Client: What surface does this nanobody cover on its target, a DUF465 domain-containing protein?

Consultant: A mostly helical face with adjoining loops, where hydrophobic side chains lie among polar and charged ones. The structures and the effects on binding are all computed predictions, with nothing measured.

Client: Here are the sequences, numbered sequentially rather than by an antibody scheme.

Target: MKTKDCNKKIKYMFPEYRDLIVQLREENPYFARLFEEHSELDKQISQLELDPVNHINDDIDAIKRKKLKLKDEIYRMLKNSEADPLT

Starting nanobody: QVQLQESGGGLVQAGSSLRLACAATGSMSNLLNMGWYRQAPGKQRGMVAIISNIGGTDYADSVKGRFTISRDNAKNTVYLQMNSLKPEDTATYYCHALFIRRRGGRLTVVNYWGQGTQVTVSS

The two are predicted to dock like this:
């Protein structure tokens, strides 16, 4: 899994699911919440990295870890929906 | 292709508990999530609880701490345990399932709904 400083939107990280992600954001409150949460964390990281003197580096790292967990959750749900359901 | 059948609704007094069940029949391949929605007269249908295909859950703020969603994969059944019921929980409760379908080279969502089960909570 990769974290990059530039354009980190979920749809660009999973190009094979691009159209599906658009549908899920509109139709599924669970996915919509996950995508909104990821986007908000990305915004927070960008703001903190522009002015780090006001924040502790450990706070930035915690936000990055939460963002990564959200990305992993989204990917696992999409991957499992293409295979037989895990029990 | 998938059918959802709710059960467990009824009339109970405030403070009581109920357990709803949603039995799914048909192919469960490509399931993304299942959940419960409710609609009271004169209100829009709203999300109550969702459980994803990997076990993640989400709840409406009004039911957090009182309601629990769970899934029994062996029975293809999703449950909603409703504790500390209030009159404002009175509604028709609908089971919902969301699947992914590939049509040609494109993935799309498909939704299935149950017919609903009535829950009435008297004061």
């Amino acid at each position: 899994m990769k974290t990059k400083d530039c354009n980190k939107k979920i749809k660009y990280m999973f190009p094979e699911y691009r159209d599906l992600i658009v549908q899920l954001r509109e139709e599924n409150p669970y996915f919509a919440r996950l995508f909104e949460e990821h986007s908000e964390l990305d915004k927070q990281i960008s703001q903190l990295e522009l002015d780090p003197v006001n924040h502790i580096n450990d706070d930035i790292d915690a936000i990055k870890r939460k963002k990564l967990k959200l990305k992993d959750e989204i990917y696992r749900m999409l991957k499992n929906s293409e295979a037989d359901p895990l029990t | 292709q998938v059918q959802l059948q709710e059960s467990g609704g009824g009339l109970v007094q405030a403070g009581s508990s109920l357990r709803l069940a949603c039995a799914a029949t048909g192919s469960m391949s490509n399931l993304l999530n299942m959940g419960w929605y409710r609609q009271a007269p004169g209100k829009q249908r709203g999300m109550v609880a969702i459980i994803s295909n990997i076990g993640g859950t989400d709840y409406a703020d009004s039911v957090k701490g009182r309601f629990t969603i769970s899934r029994d994969n062996a029975k293809n059944t999703v449950y909603l345990q409703m504790n500390s019921l209030k009159p404002e929980d009175t509604a028709t409760y609908y089971c919902h399932a969301l699947f992914i379908r590939r049509r040609g080279g494109r993935l799309t969502v498909v939704n299935y709904w149950g017919q609903g089960t009535q829950v009435t909570v008297s004061s």

Each trial mutates the running best, initially this nanobody. What do Ser29Arg, Leu32Ala and Leu107Tyr do together?

Consultant: Predicted affinity stays about level, so they are not kept. In CDR1, Arg29 loses serine's hydrogen bond to target Asp84, and Ala32 only grazes the hydrophobic patch that leucine covers: target Leu24, Phe31 and Met77. In CDR3, Tyr107 still lies against target Tyr17 and Leu20, while binder Arg102 loses its salt bridge to target Glu82. New packing by binder Leu98 and Ile100 may offset the losses.

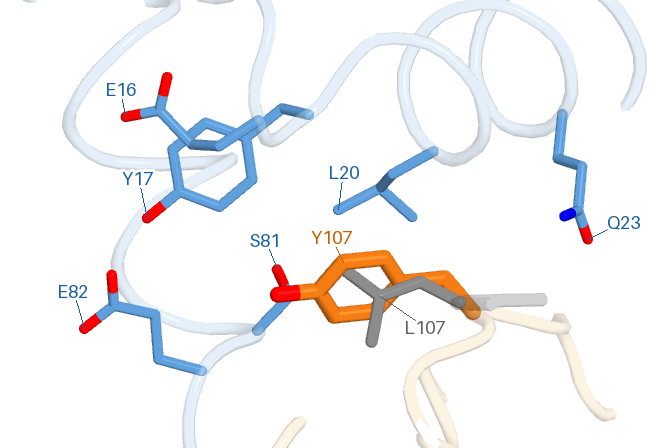
Leu107Tyr near target Tyr17, Leu20 and Glu82, with the old side chain gray, the new one orange and target residues blue. Here and below, any dashes link polar atoms that lie close in one sampled model; a bond that most other predictions lack is treated as absent in the text.

Client: What about Leu32His alone?

Consultant: The model sees no real change in binding, and leucine stays. Histidine keeps contact with target Leu24 and Met77, gives up Phe31, and hydrogen bonds to Asn28 and Ser81. Elsewhere, binder Asn111 gains a hydrogen bond and Asn30 loses one. It looks like an even trade of packing for polar contacts.

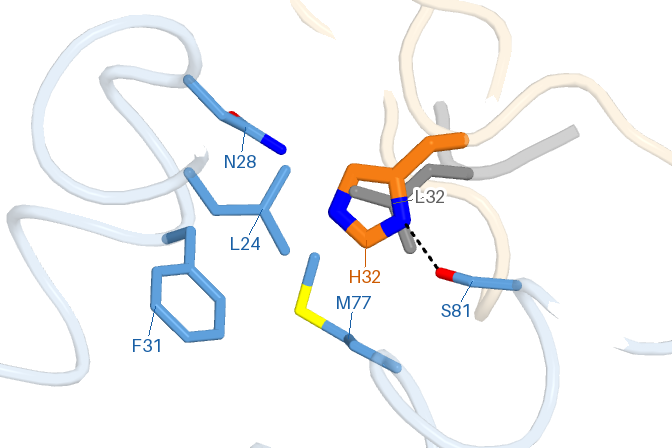
Leu32His among target Leu24, Asn28, Phe31, Met77 and Ser81.

Client: And Leu32Asp with Gly56Ala and Leu98Ala?

Consultant: Predicted affinity falls sharply. The model cannot place this variant reliably, so its contacts are unknown. Aspartate would bring a charge to the hydrophobic patch, and Ala98 would shorten a CDR3 side chain resting on target Asn28. Either could hurt, and the CDR2 mutation at 56 cannot be cleared.

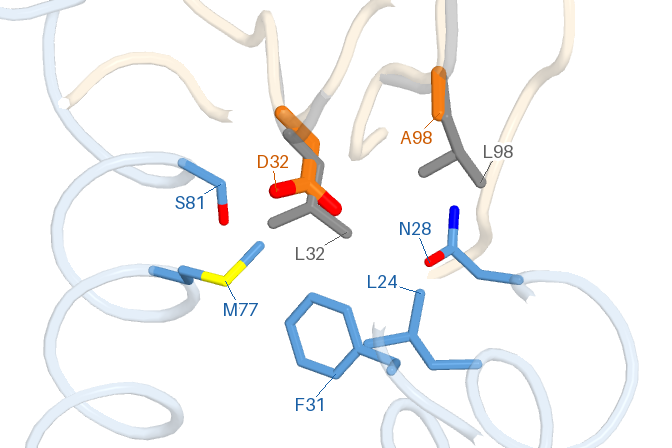
Leu32Asp and Leu98Ala, laid onto the earlier design's pose, near target Leu24, Asn28, Phe31 and Met77.

Client: How do Ile50Met, Asn53Asp and Arg106Lys fare?

Consultant: This variant is less likely to bind, by the model, and its placement is uncertain. In the running best, CDR2's Ile50 sits against target Pro29 and Tyr30, Asn53 hydrogen bonds to the backbone of target Met77, and CDR3's Arg106 hardly reaches the target. Aspartate lacks asparagine's hydrogen bond donor, which makes it a suspect, though an unproven one.

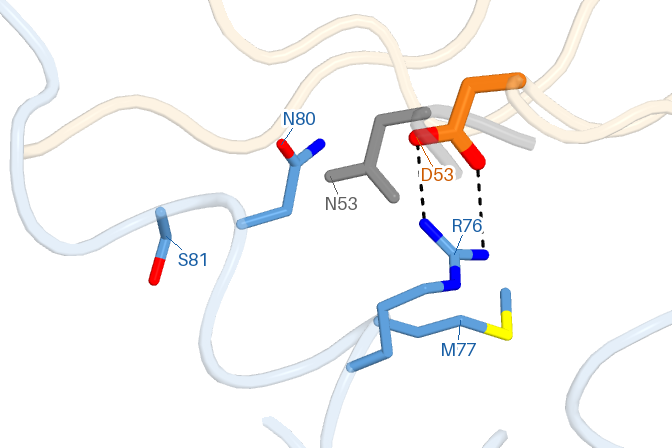
Asn53Asp near target Arg76, Met77, Asn80 and Ser81.

Client: What happens with Gly56Trp, Thr57Val and Ile100Leu?

Consultant: A large predicted loss, again with no dependable binding geometry. Binder Gly56 and Thr57 only skim target Tyr30, while CDR3's Ile100 contacts target Leu20 and Ser81. Tryptophan may be too bulky for the glycine's place, but the three effects cannot be separated.

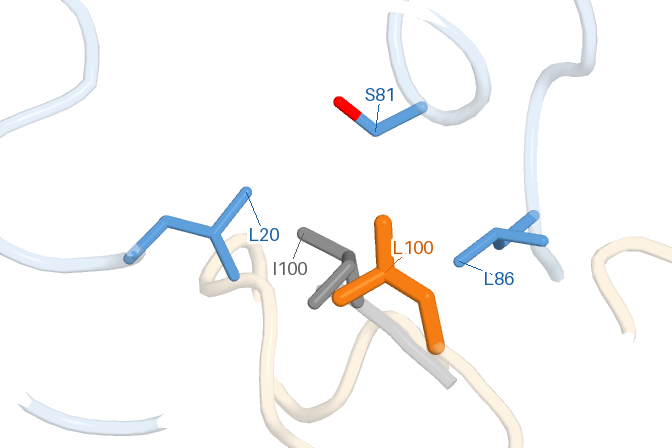
Ile100Leu near target Leu20, Ser81 and Leu86.

Client: And Ile54Leu, Arg102Ser and Leu107Gly?

Consultant: They are predicted to diminish binding, and the model does not settle on a complex. All three alter existing contacts. CDR2's Ile54 nestles against target Glu73, Arg76, Met77 and Asn80. Serine cannot replace Arg102's salt bridge, and glycine leaves no side chain to cover target Tyr17 and Leu20. The starting nanobody remains the running best.

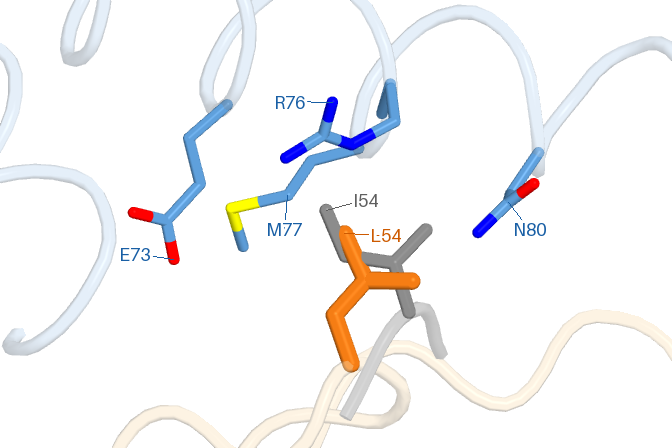
Ile54Leu beside target Glu73, Arg76, Met77 and Asn80.

Client: What does Asn33Ser do?

Consultant: Predicted affinity rises, making this the new running best. The CDR1 serine keeps the hydrogen bond to target Asn28, and binder Leu98 now reaches target Leu24. A shorter polar side chain may make the same bond while letting its neighbors settle closer.

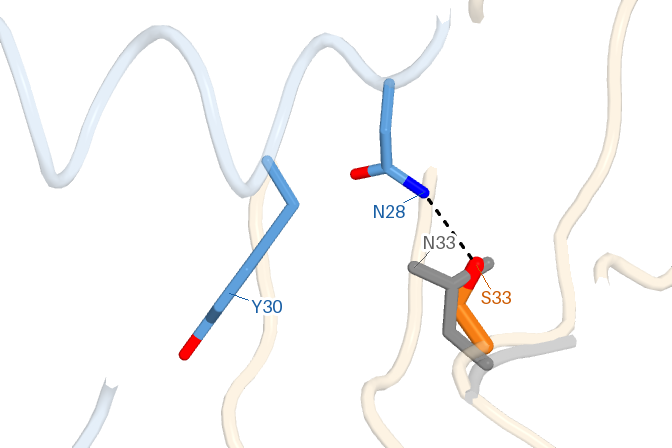
Asn33Ser beside target Asn28 and Tyr30.

Client: With Ser33 in place, what about Asn53Thr?

Consultant: That is a predicted loss. The hydrogen bond to target Met77's backbone disappears, and threonine merely brushes target Asn80. Binder Leu98 also shifts from target Leu24 to Glu27. The hydroxyl probably cannot reach as far as asparagine's amide.

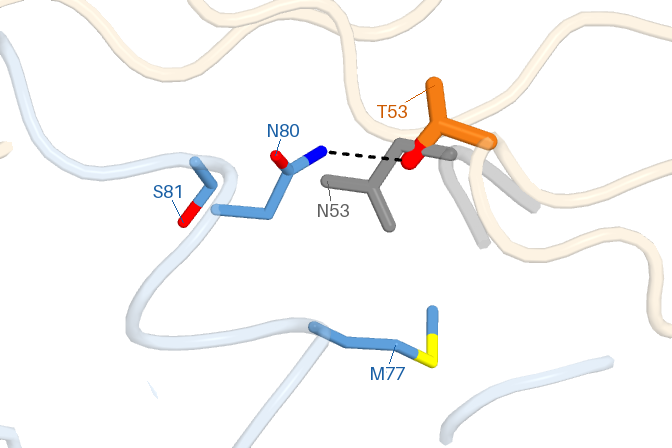
Asn53Thr near target Met77, Asn80 and Ser81.

Client: And Ile100Val?

Consultant: It is predicted to boost binding and joins Ser33 in the running best. Valine is one carbon smaller, with the same branching next to the backbone, and it touches the same target residues, Leu20 and Ser81. The contacts do not explain the improvement.

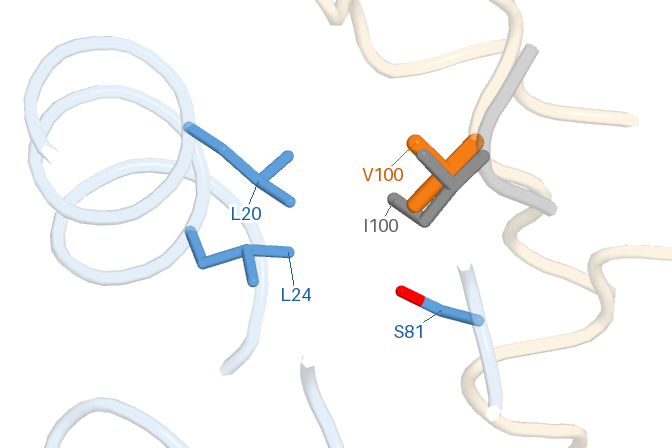
Ile100Val near target Leu20, Leu24 and Ser81.

Client: How does Asp58Asn come out?

Consultant: Predicted affinity falls. This CDR2 aspartate lies against target Tyr30 and forms a salt bridge with target Arg33. Asparagine keeps the Tyr30 contact but loses Arg33. Since the two side chains are nearly the same shape, the negative charge is probably what matters.

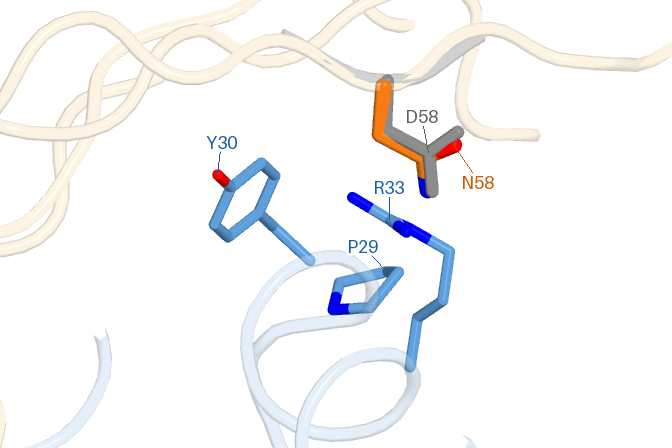
Asp58Asn beside target Pro29, Tyr30 and Arg33.

Client: What about Asn53Ser?

Consultant: The nanobody is far less likely to bind, by the model. Like threonine, serine loses the bond to target Met77's backbone and makes only glancing contact with target Asn80. Being polar seems insufficient here, as the donor must also reach its partner.

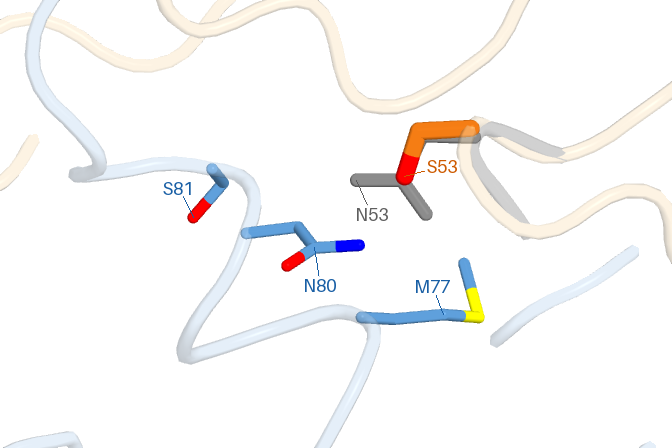
Asn53Ser near target Met77, Asn80 and Ser81.

Client: And Ser33Ala?

Consultant: The mutation is predicted to diminish binding. Removing the hydroxyl removes the hydrogen bond to target Asn28, leaving only slight contact. That suggests serine's advantage comes from being both small and able to hydrogen bond.

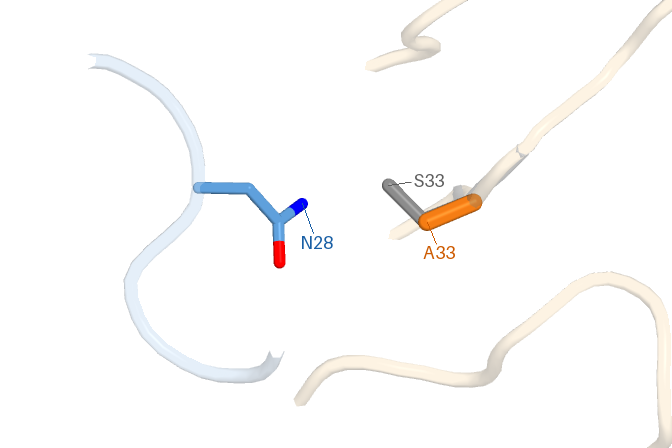
Ser33Ala beside target Asn28.

Client: What does Ser52Asp do?

Consultant: It brings a predicted loss. This CDR2 position stays against target Tyr30 and Met77, and aspartate even adds a hydrogen bond to Tyr30. However, it places a negative charge close to target Glu73, and the repulsion plausibly outweighs the new bond.

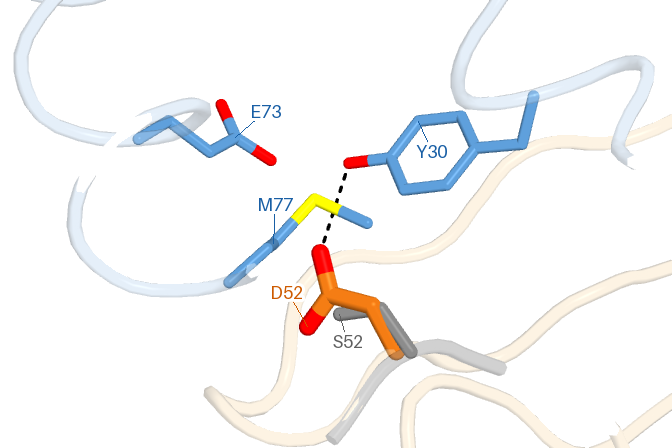
Ser52Asp among target Tyr30, Glu73 and Met77.

Client: How about Asn30Gly, Leu32Phe and Leu107Arg together?

Consultant: They give a predicted gain, and all three enter the running best. Phe32 spreads across target Leu24, Asn28, Phe31 and Met77, as suits a broad hydrophobic ring. Arg107 keeps leucine's packing on target Tyr17 and Leu20 and the backbone hydrogen bond to Gln23. Its charged tip adds a salt bridge to target Glu82 and a hydrogen bond to the backbone of Glu16. Gly30 gives up asparagine's bond to target Ser81's backbone. The credit belongs to the set, since none is tested alone.

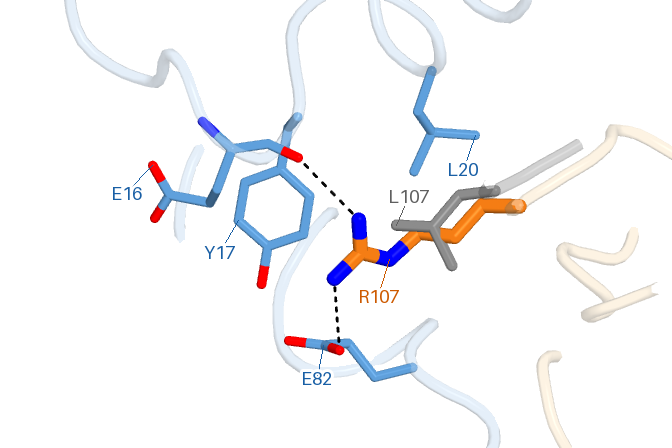
Leu107Arg among target Glu16, Tyr17, Leu20 and Glu82.

Client: From there, what do Gly30Tyr, Phe32His and Tyr59Asp do?

Consultant: Predicted affinity falls. The binder's new Tyr30 lies against target Ser81, Glu82 and Ala83. His32 again hydrogen bonds to target Asn28 and Ser81 but misses Phe31, and binder Ser33 loses its own bond to Asn28. In CDR2, Asp59 drops a faint contact with target Arg33. Histidine may be a poorer substitute for phenylalanine than for leucine, but the other mutations could be responsible.

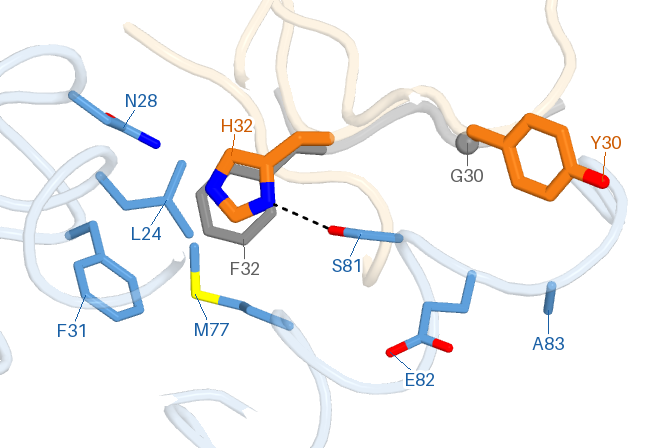
Phe32His and Gly30Tyr near target Leu24, Asn28, Phe31, Ser81 and Ala83.

Client: And Gly30Val by itself?

Consultant: A large predicted loss. Valine adds packing against target Ser81 and Ala83, while framework Met47 on the binder loses target Pro29. A branched side chain may strain CDR1 or nudge the nanobody out of position, so extra contact need not mean a better fit.

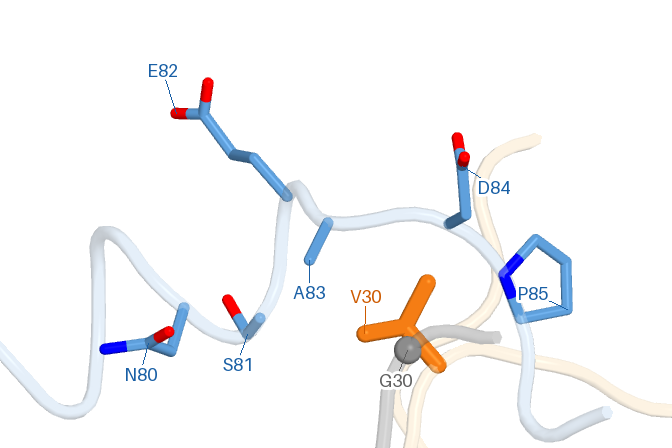
Gly30Val near target Asn80, Ser81, Glu82 and Ala83.

Client: What about Asn53Asp, Gly56Ala and Thr57Ala?

Consultant: Together they are predicted to diminish binding greatly. Asp53 loses both the hydrogen bond and the packing with target Met77. Ala56 gains contact with target Tyr30, but Ala57 loses touch, and binder Ser52 and Asp58 each give up some packing. This fits the other losses at position 53, although the alanines may contribute.

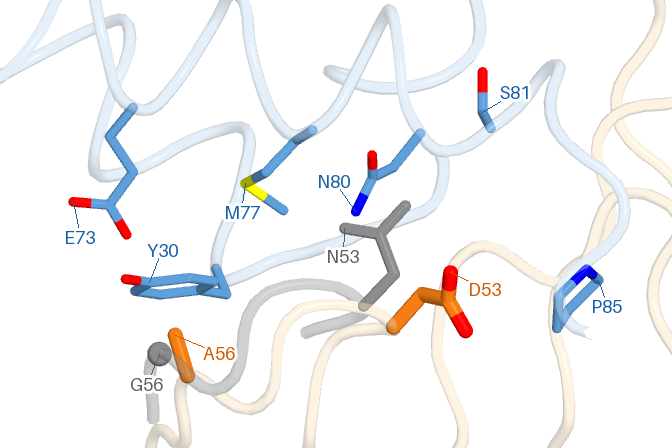
Asn53Asp and Gly56Ala near target Tyr30, Glu73, Met77 and Asn80.

Client: How does Val109Pro fare?

Consultant: Predicted affinity is essentially unchanged, and valine stays. This CDR3 valine lies against target Gln23, Leu24 and Glu27. Proline, which has no backbone NH, loses the backbone hydrogen bond to Gln23, and binder Arg107 loses its bond there too. New packing, of Pro109 on target Leu20 and binder Val100 on target Leu24, may compensate.

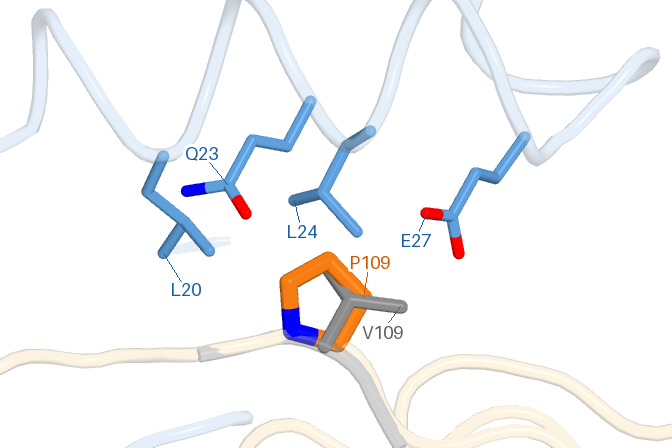
Val109Pro against target Leu20, Gln23, Leu24 and Glu27.

Client: And Val109Met?

Consultant: That variant is less likely to bind, by the model. Methionine touches the same target residues as valine, but both backbone bonds to Gln23 go, without proline's added packing. Binder Leu98 and Asn111 also lose target Glu27. A long side chain may disturb how CDR3 sits.

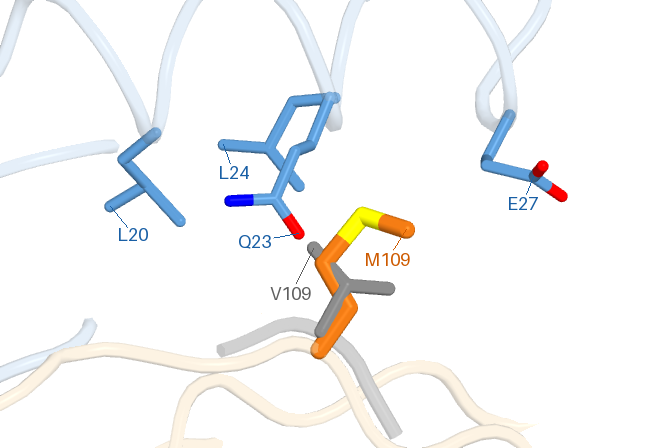
Val109Met against target Leu20, Gln23, Leu24 and Glu27.

Client: Which design is best overall?

Consultant: The one carrying Asn30Gly, Leu32Phe, Asn33Ser, Ile100Val and Leu107Arg. Its predicted affinity is far above the starting nanobody's, and the model is confident of its interface.

Final nanobody: QVQLQESGGGLVQAGSSLRLACAATGSMSGLFSMGWYRQAPGKQRGMVAIISNIGGTDYADSVKGRFTISRDNAKNTVYLQMNSLKPEDTATYYCHALFVRRRGGRRTVVNYWGQGTQVTVSS

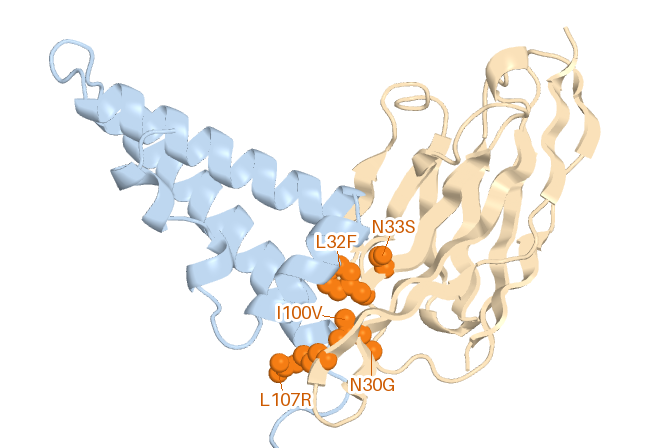
The whole final complex, with the target pale blue, the binder pale orange and side chains that differ from the start as orange spheres.

Client: So what does this target want from a binder?

Consultant: The predictions favor hydrophobic cover ringed by well-placed polar groups. In CDR1, that means a small hydrogen bonding Ser33 facing target Asn28 and, as part of a combination, Phe32 over target Leu24, Phe31 and Met77, with glycine at binder position 30.

In CDR2, they favor Asn53's amide reaching the backbone of target Met77, a negative Asp58 facing target Arg33, and a neutral Ser52. Binder Ile50 and Ile54 supply packing, though neither is tested alone. In CDR3, they favor compact side chains at 100 and 109, near target Leu20 and Leu24. Arg107, from the same combination as Phe32, covers target Tyr17 and Leu20 while reaching Glu82.

They argue against negative charge near target Glu73, valine at binder position 30, methionine at 109, and removing the hydrogen bonds at 33 and 53 or the charge at 58.